# Shaping a nanobody against a 14-3-3 protein

The target was a 14-3-3 domain-containing protein from a bilaterian animal, and the sequence used may represent just one domain of it.

Target sequence: MDKAELIQKAKLAEQAERYDDMAASMKEVTEQGGELSNEERNLLSVAYKNVVGARRSAWRVISSIGQKTEGSDKKLAMVNEYREKVEGELRDICNDVLVELHM

Starting nanobody: QVQLQESGGGLVQPGGSLRLSCAASGSIDDDMLFGWYRQAPGKQREQVATILGSSLTMYADSVKGRFTISRDNAKNTVYLQMNSLKPEDTAVYYCNALMLSPGGDFYVSWGQGTQVTVSS

The predicted pose of the binder on its target:
Amino acid sequence: MDKAELIQKAKLAEQAERYDDMAASMKEVTEQGGELSNEERNLLSVAYKNVVGARRSAWRVISSIGQKTEGSDKKLAMVNEYREKVEGELRDICNDVLVELHM
Amino acid sequence: QVQLQESGGGLVQPGGSLRLSCAASGSIDDDMLFGWYRQAPGKQREQVATILGSSLTMYADSVKGRFTISRDNAKNTVYLQMNSLKPEDTAVYYCNALMLSPGGDFYVSWGQGTQVTVSS
Repeated sequence: MDKAELIQKAKLAEQAERYDDMAASMKEVTEQGGELSNEERNLLSVAYKNVVGARRSAWRVISSIGQKTEGSDKKLAMVNEYREKVEGELRDICNDVLVELHM
Repeated sequence: QVQLQESGGGLVQPGGSLRLSCAASGSIDDDMLFGWYRQAPGKQREQVATILGSSLTMYADSVKGRFTISRDNAKNTVYLQMNSLKPEDTAVYYCNALMLSPGGDFYVSWGQGTQVTVSS
């Protein structure tokens, strides 16, 4: 897919508040190589700020539920498992930024 | 861009401990992601630990339970406490900061690294 189409998709995804799609489109732009323009850097920044923010927000909610979980080992285990899943997603996002984007 | 400087590396026996420090040249905030990475000779740089805000921490499986990442907001410093060190932990350790700014500022800053050698 050419660069102009990927940038158009990223802008549509931003307007639709679909930040995972936005990040995927901008990741493909960076994988084509070369220096990023100011517009491309801004789109990439917006996308990754939002995907990171979403996981941070989810982590806070899950952690709050865990602190309020009474007396149920099964419920607490499920809370911990889900929190770890979100932490893993965040780790993968960070690695994408650093490894794939060569920053 | 923020500048980062690592310190605290050195030679240590297996089972020993070290604390690495990463000093930032300017104010650090909750939206900055800090991480520790390491690179052994002939290997790719790998994630060791990452911290977002004060309490969201992530670790590589190989260091879980032995290493602890933390930050001191008053000193603009991030730490890596390394316990129960093994020869496999021998590497240059780098800290980084990822800045995500909606205003077009999007960058990663890396320190220059500090050598950790675990040898009997």

The site was mostly helical. It mixed nonpolar and aromatic target residues, including Tyr48, Val52, Trp59, Leu90 and Leu101, with charged ones such as Lys49, Arg56, Glu87 and Arg91. Numbering is sequential along each chain and follows no antibody scheme.

All structures and outcomes here were predicted by computation, and none was measured in an experiment. Each mutant was made from, and compared with, the best nanobody so far, called the template. CDR1, CDR2 and CDR3 are the nanobody's binding loops.

## Mutant 1

Proline in place of Leu33 in CDR1 and valine in place of Leu98 in CDR3 gave a large predicted loss. The leucines had rested against the target's Cys94 and Val97, respectively, and the mutant could not be placed with confidence. Proline restricts the backbone and valine has a shorter reach, so either might have disturbed the fit.

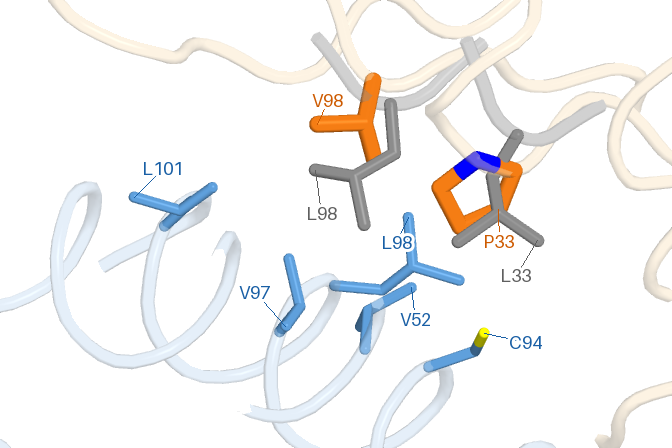
Proline at 33 and valine at 98 (orange) are shown with the old leucines (gray) and target residues including Cys94 and Val97 (blue). In every panel, a dashed line is a polar contact in that particular model; only those that persist from model to model count as bonds in the text.

## Mutant 2

With isoleucine in place of Leu100 and leucine in place of Ser101, both in CDR3, computed binding went down sharply. Ile100 kept the contacts with target Lys49 and Val52, while Leu101 only grazed that lysine. The binder's Val108 left target Leu98, and its Trp110 settled against target Met103. These modest changes did not explain so large a loss.

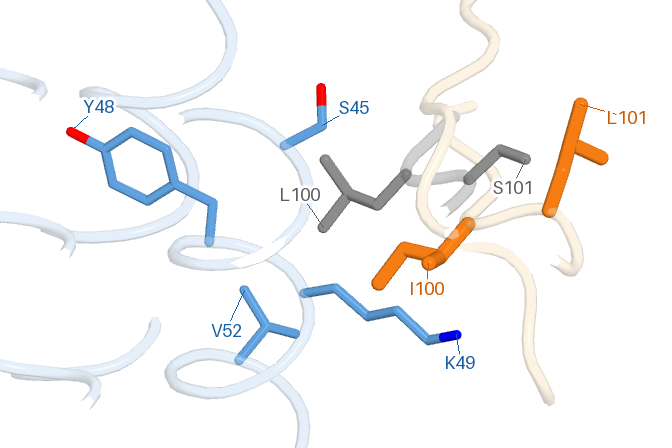
Isoleucine at 100 and leucine at 101 appear beside target Ser45, Tyr48, Lys49 and Val52.

## Mutant 3

Arginine in place of Pro102 and isoleucine in place of Tyr107 were computed to be unfavorable. Neither CDR3 position held a steady contact before or after, yet the nanobody shifted. Its Asp31 gained a salt bridge to target Arg60, while its Phe106 lost target Leu44. The original residues may have helped shape the loop, a job that needs no direct contact.

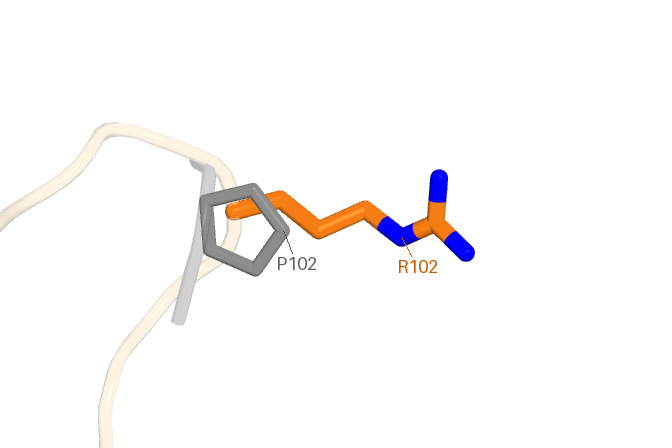
Arginine at 102 is shown with the old binder laid onto the new pose, with no target residue close enough to draw.

## Mutant 4

The mutant with lysine in place of Leu56 and asparagine in place of Gly104 was predicted to bind far worse. Leu56, in CDR2, had lain against the target's Arg56, Trp59 and Leu90, whereas Gly104, in CDR3, had no steady partner. No reliable pose emerged, but a positive charge would plausibly sit poorly between an arginine and nonpolar side chains.

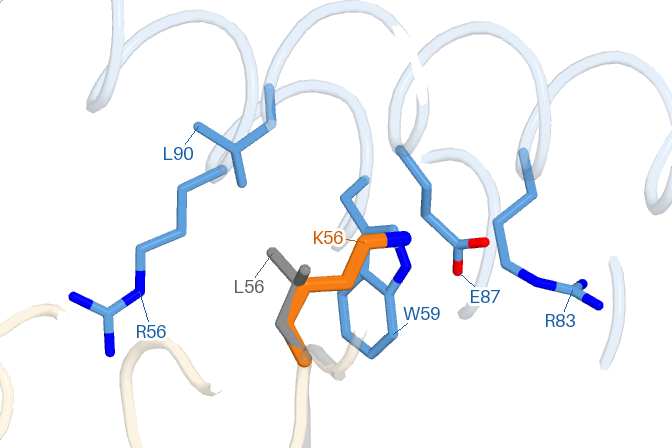
Lysine at 56 is laid onto the template's pose near target Arg56, Trp59, Glu87 and Leu90.

## Mutant 5

Threonine in place of Asp30 in CDR1 and phenylalanine in place of Leu52 in CDR2 brought a large predicted loss. Position 30 gave up its backbone hydrogen bond to target Arg56. The new ring kept the leucine's contact with that arginine and also reached target Val52, which the binder's Leu100 lost. The larger side chain may simply have displaced a neighbor.

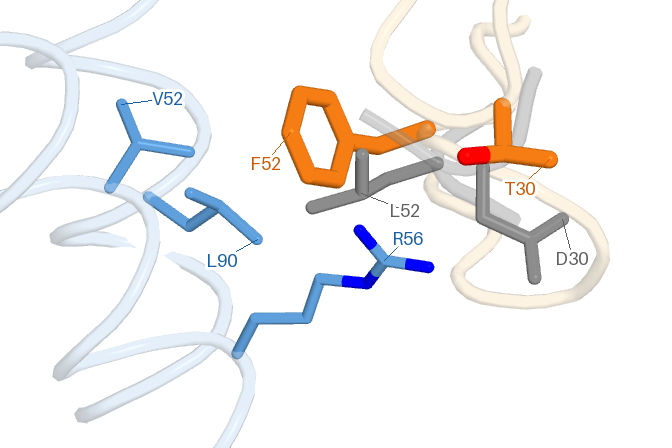
Phenylalanine at 52 and threonine at 30 are drawn with target Val52, Arg56 and Leu90.

## Mutant 6

With arginine in place of Leu52 and serine in place of Leu98, computed binding went down steeply. The leucines had touched target Arg56 and Val97, respectively, and the mutant's position on the target was uncertain. Repulsion between arginines and the removal of nonpolar surface were both plausible causes.

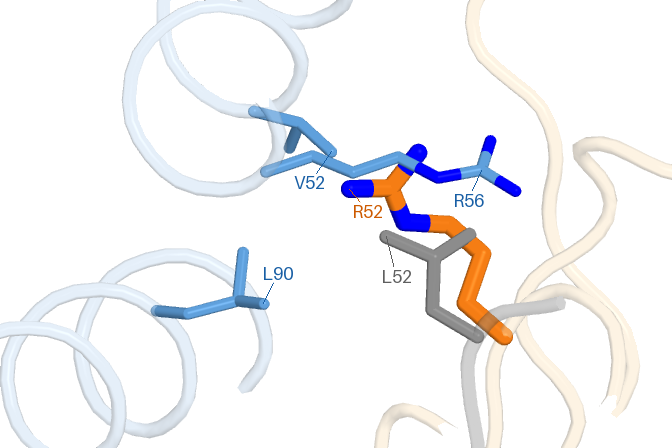
Arginine at 52 is superimposed on the template's pose beside target Val52, Arg56 and Leu90.

## Mutant 7

Serine in place of Thr50 in CDR2, together with asparagine in place of Leu98, was computed to be unfavorable. The pose moved, and Ser50 met the target's Leu98, where threonine had made no steady contact. Asn98 only brushed target Val97, and the binder's Leu56, Phe106 and Val108 each gave up some packing. A polar amide probably suited this greasy patch less well than leucine.

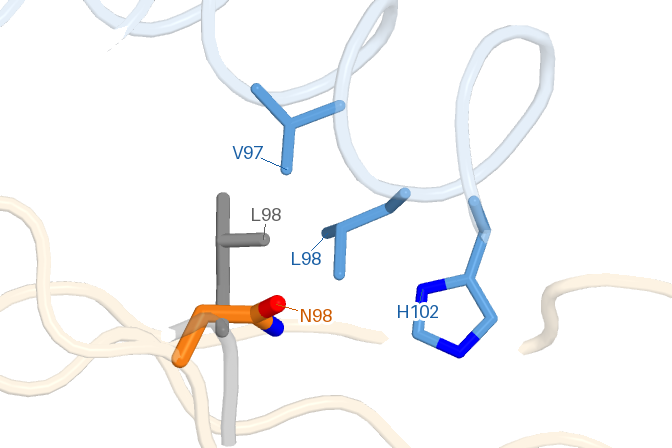
Asparagine at binder position 98 appears with target Val97, Leu98 and His102.

## Mutant 8

Arginine in place of Thr50 and methionine in place of Phe106 led to a predicted loss. Arg50 formed hydrogen bonds to the target's Asn95 and Cys94 backbone. In CDR3, however, Phe106 had spanned target Leu44, Ser45, Val97, Leu101 and Met103, and methionine retained only Ser45 and Leu101. Losing the broad ring may have cost more than the new bonds returned.

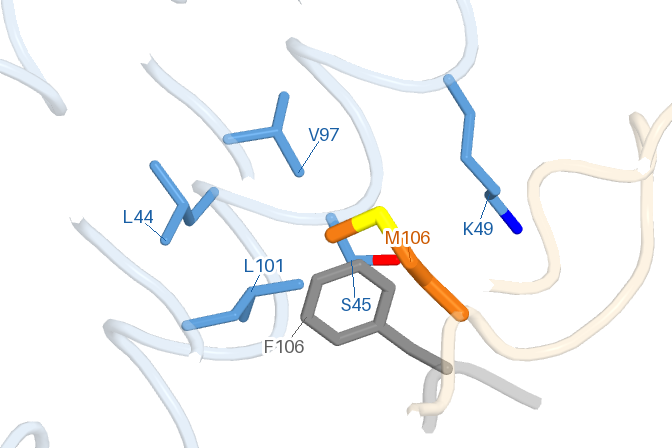
Methionine at 106 is shown near target Leu44, Ser45, Val97 and Leu101, with the old binder laid onto the new pose.

## Mutant 9

Methionine in place of Gly53 and aspartate in place of Gly104 gave a predicted gain. In CDR2, Gly53 had hardly reached target Arg56, whereas methionine lay against both Arg56 and Trp59. Asp104 made a backbone hydrogen bond to target Lys49. The binder's Leu56 also picked up target Glu87 and Arg91, although its Asp30 and Leu52 loosened from Arg56.

A flexible nonpolar chain can follow the faces of arginine and tryptophan, and an acid complements a nearby lysine, so either mutation could have helped. Both were carried forward in the new template.

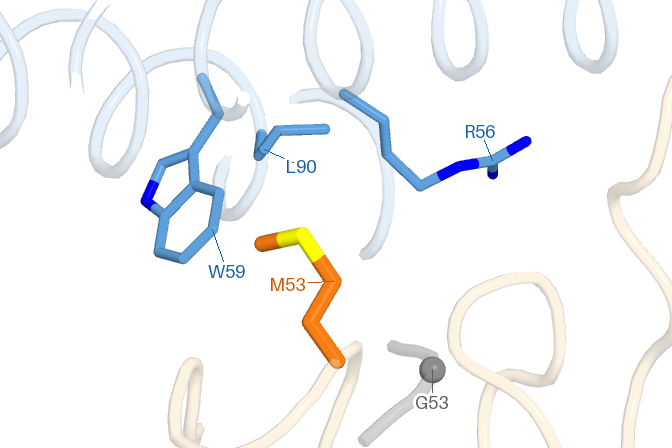
Methionine at 53 is drawn with target Arg56, Trp59 and Leu90.

## Mutant 10

With leucine in place of Met53 and tyrosine in place of Ser101, the nanobody was predicted to bind much worse. Leu53 still met target Arg56 and Trp59, and Tyr101, like the serine, only skimmed target Lys49. The contacts offered no clear explanation, though leucine's branching or tyrosine's bulk might have strained the loops.

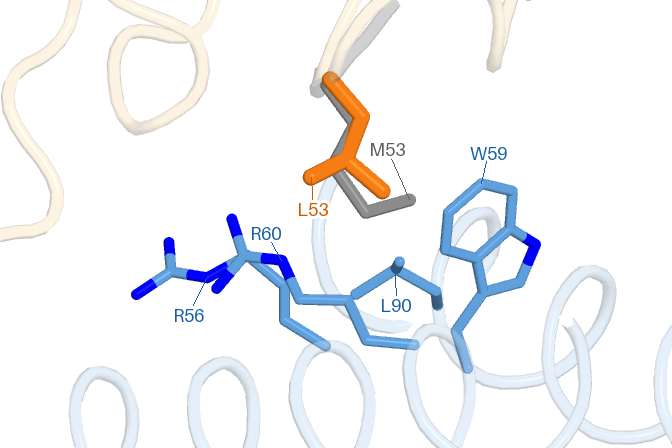
Leucine at 53 appears beside target Arg56, Trp59, Arg60 and Leu90.

## Mutant 11

Valine in place of Asp30 and tyrosine in place of Ser101 were computed to be strongly unfavorable. Their predecessors' faint contacts with target Arg56 and Lys49 disappeared, the pose changed, and the binder's Thr57 lost a backbone hydrogen bond to target Arg91. As in mutants 2 and 10, a larger residue at 101 accompanied a large loss, which suggested a preference for serine without isolating it.

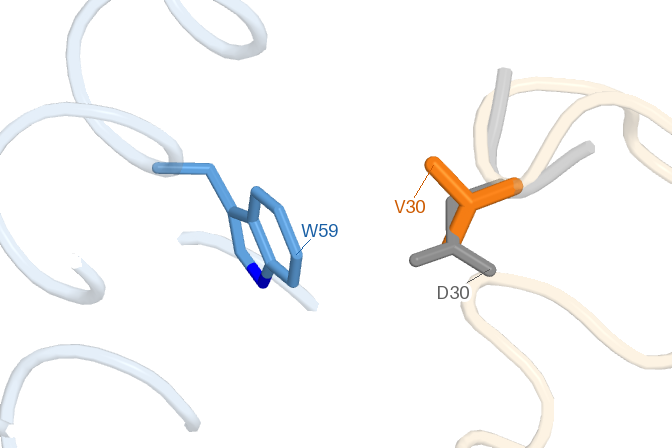
Valine at 30 is shown with target Trp59, with the old binder superimposed on the new pose.

## Mutant 12

With alanine in place of Leu56 and aspartate in place of Met58, both in CDR2, computed binding went down. Leu56 had covered target Glu87, Leu90 and Arg91, but alanine reached only Glu87. In the shifted pose, Asp58 lost target Cys94 and stayed against Arg91 without forming a salt bridge. This stretch appeared to favor long nonpolar side chains, which can lie along the carbon stems of charged residues.

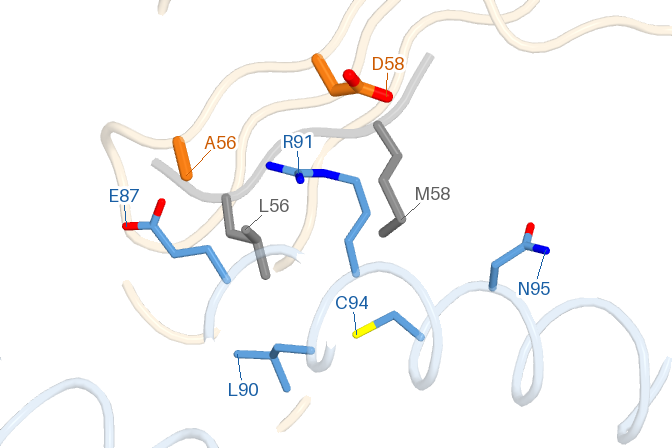
Alanine at 56 and aspartate at 58 are drawn with target Glu87, Leu90, Arg91 and Cys94.

## Mutant 13

Arginine in place of Asn96 and threonine in place of Leu100, both in CDR3, produced a large predicted loss. Position 96 remained at the fringe of the interface, near target Met103. Leu100 had pressed against target Val52, which threonine merely grazed. The smaller, more polar residue probably covered that valine poorly, though the added charge at 96 could also have mattered.

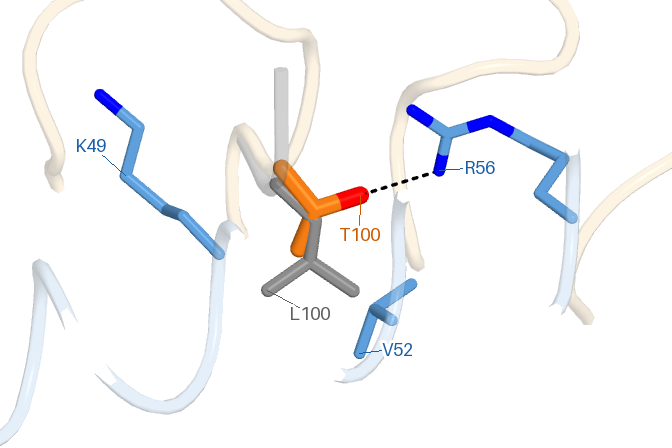
Threonine at 100 appears with target Lys49, Val52 and Arg56.

## Mutant 14

A mutant carrying tryptophan in place of both Leu56 and Pro102 was predicted to bind far worse. The leucine had fitted against target Glu87, Leu90 and Arg91, while the proline had lightly touched target Lys49. Without a trustworthy pose, crowding at 56 and a changed CDR3 shape remained only possibilities.

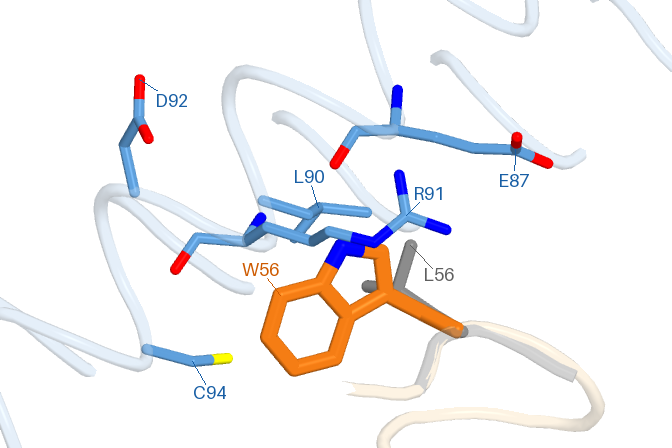
Tryptophan at 56 is laid onto the template's pose near target Glu87, Leu90 and Arg91.

## Mutant 15

Phenylalanine in place of both Leu33 and Leu100 sent computed binding down sharply. Position 33 left target Cys94 and Leu98 for Val52 and Arg56, while Phe100 kept target Val52 and added Lys49. The nanobody shifted, weakening its hold on target Leu90, Arg91 and Leu101. The ring at 33 may have driven that movement, since it changed partners entirely.

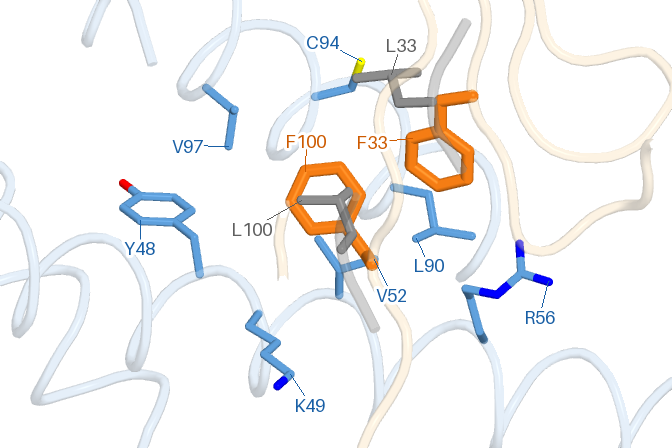
Phenylalanines at 33 and 100 are shown with target residues including Lys49, Val52, Arg56 and Cys94.

## Mutant 16

Tyrosine in place of Met53 and tryptophan in place of Leu56 were computed to be highly unfavorable. Tyr53 hydrogen-bonded to target Arg56 but lost Trp59. The new tryptophan met target Trp59 and Leu90 while leaving Glu87 and Arg91, and the binder's Thr57 lost its bond to Arg91. Together, the rings may have been too bulky for CDR2 to sit as before.

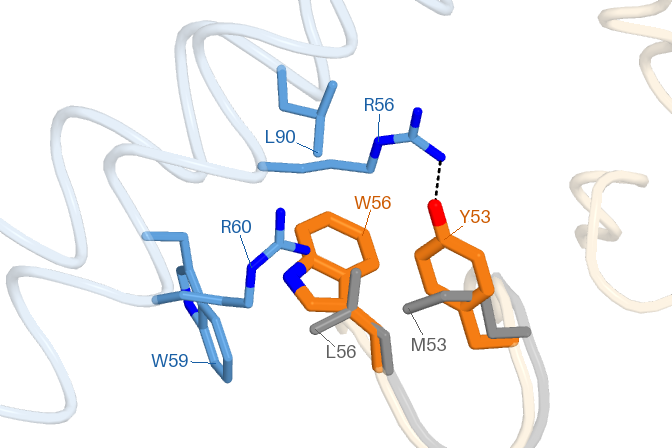
Tyrosine at 53 and tryptophan at 56 appear near target Arg56, Trp59 and Leu90, with the old binder laid onto the new pose.

## Mutant 17

With glutamate in place of Ser54 and phenylalanine in place of Leu100, computed binding went up. Where leucine had met only target Val52, the ring extended across Tyr48, Lys49 and Val52, and the other contacts held. Position 54, in CDR2, had no steady partner before or after.

Broader packing was a plausible cause, although glutamate might have added long-range attraction to the target's arginines. The result also cast more suspicion on Phe33 in mutant 15. This mutant became the template.

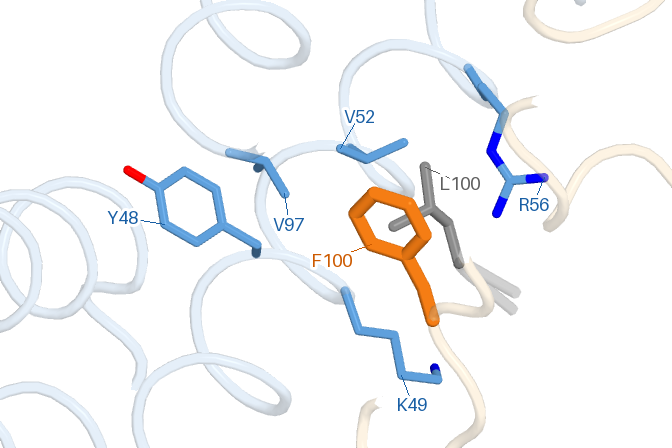
Phenylalanine at 100 is drawn with target residues including Tyr48, Lys49 and Val52.

## Mutant 18

Valine in place of Leu52 and leucine in place of Phe106 resulted in a large predicted loss. Position 52 went from glancing contacts to resting on target Arg56. Leu106 made a backbone hydrogen bond to target Ser45 and reached Tyr48 and Met103, but lost Leu44, Val97 and Leu101. The pose moved, and the binder's Leu33 left target Cys94 and Leu98. As in mutant 8, an aliphatic chain seemed a poor substitute for the ring.

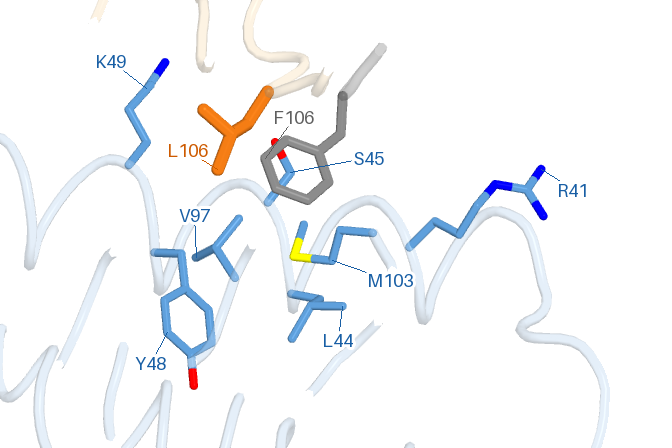
Leucine at 106 appears with target residues including Leu44, Ser45, Tyr48, Val97 and Met103.

## What this target wants from a binder

The best design overall was mutant 17, which carried Met53, Glu54, Phe100 and Asp104. It was predicted to bind better than the starting nanobody, with moderate confidence in the modelled interface.

Final nanobody: QVQLQESGGGLVQPGGSLRLSCAASGSIDDDMLFGWYRQAPGKQREQVATILMESLTMYADSVKGRFTISRDNAKNTVYLQMNSLKPEDTAVYYCNALMFSPGDDFYVSWGQGTQVTVSS

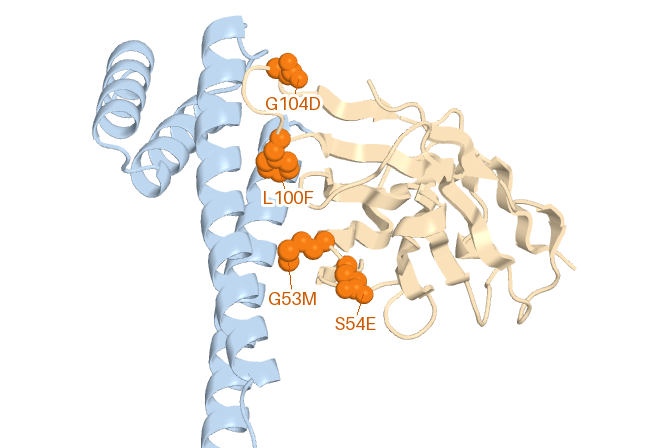
The final complex is shown with the target in pale blue, the binder in pale orange and the side chains that differ from the start as orange spheres.

Because mutations always came in pairs, preferences at single positions were inferences. In CDR3, the predictions favored aromatic rings at 100, against target Tyr48, Lys49 and Val52, and at 106, bridging target Leu44 and Ser45 to Val97 and Leu101. In CDR2, they favored long, flexible nonpolar side chains: Met53 on target Arg56 and Trp59, and Leu56 and Met58 along the target helix from Glu87 to Cys94. Leucine suited position 33, against target Cys94 and Leu98, and position 98, against target Leu101.

Polar contacts framed this core. The binder's Asp30 and Asp31 formed salt bridges with target Arg60 and Arg56, respectively, and its Thr57 made a backbone hydrogen bond to target Arg91. Both predicted gains also added an acid at the edge of the interface.

The predictions disfavored shortening the core side chains or making them polar, placing large rings at 33 or 56, enlarging Ser101, and replacing Asp30, Leu52 or Pro102. Every mutant that added arginine or lysine also fared worse. Overall, they favored extending nonpolar contact while keeping the nanobody's pose intact.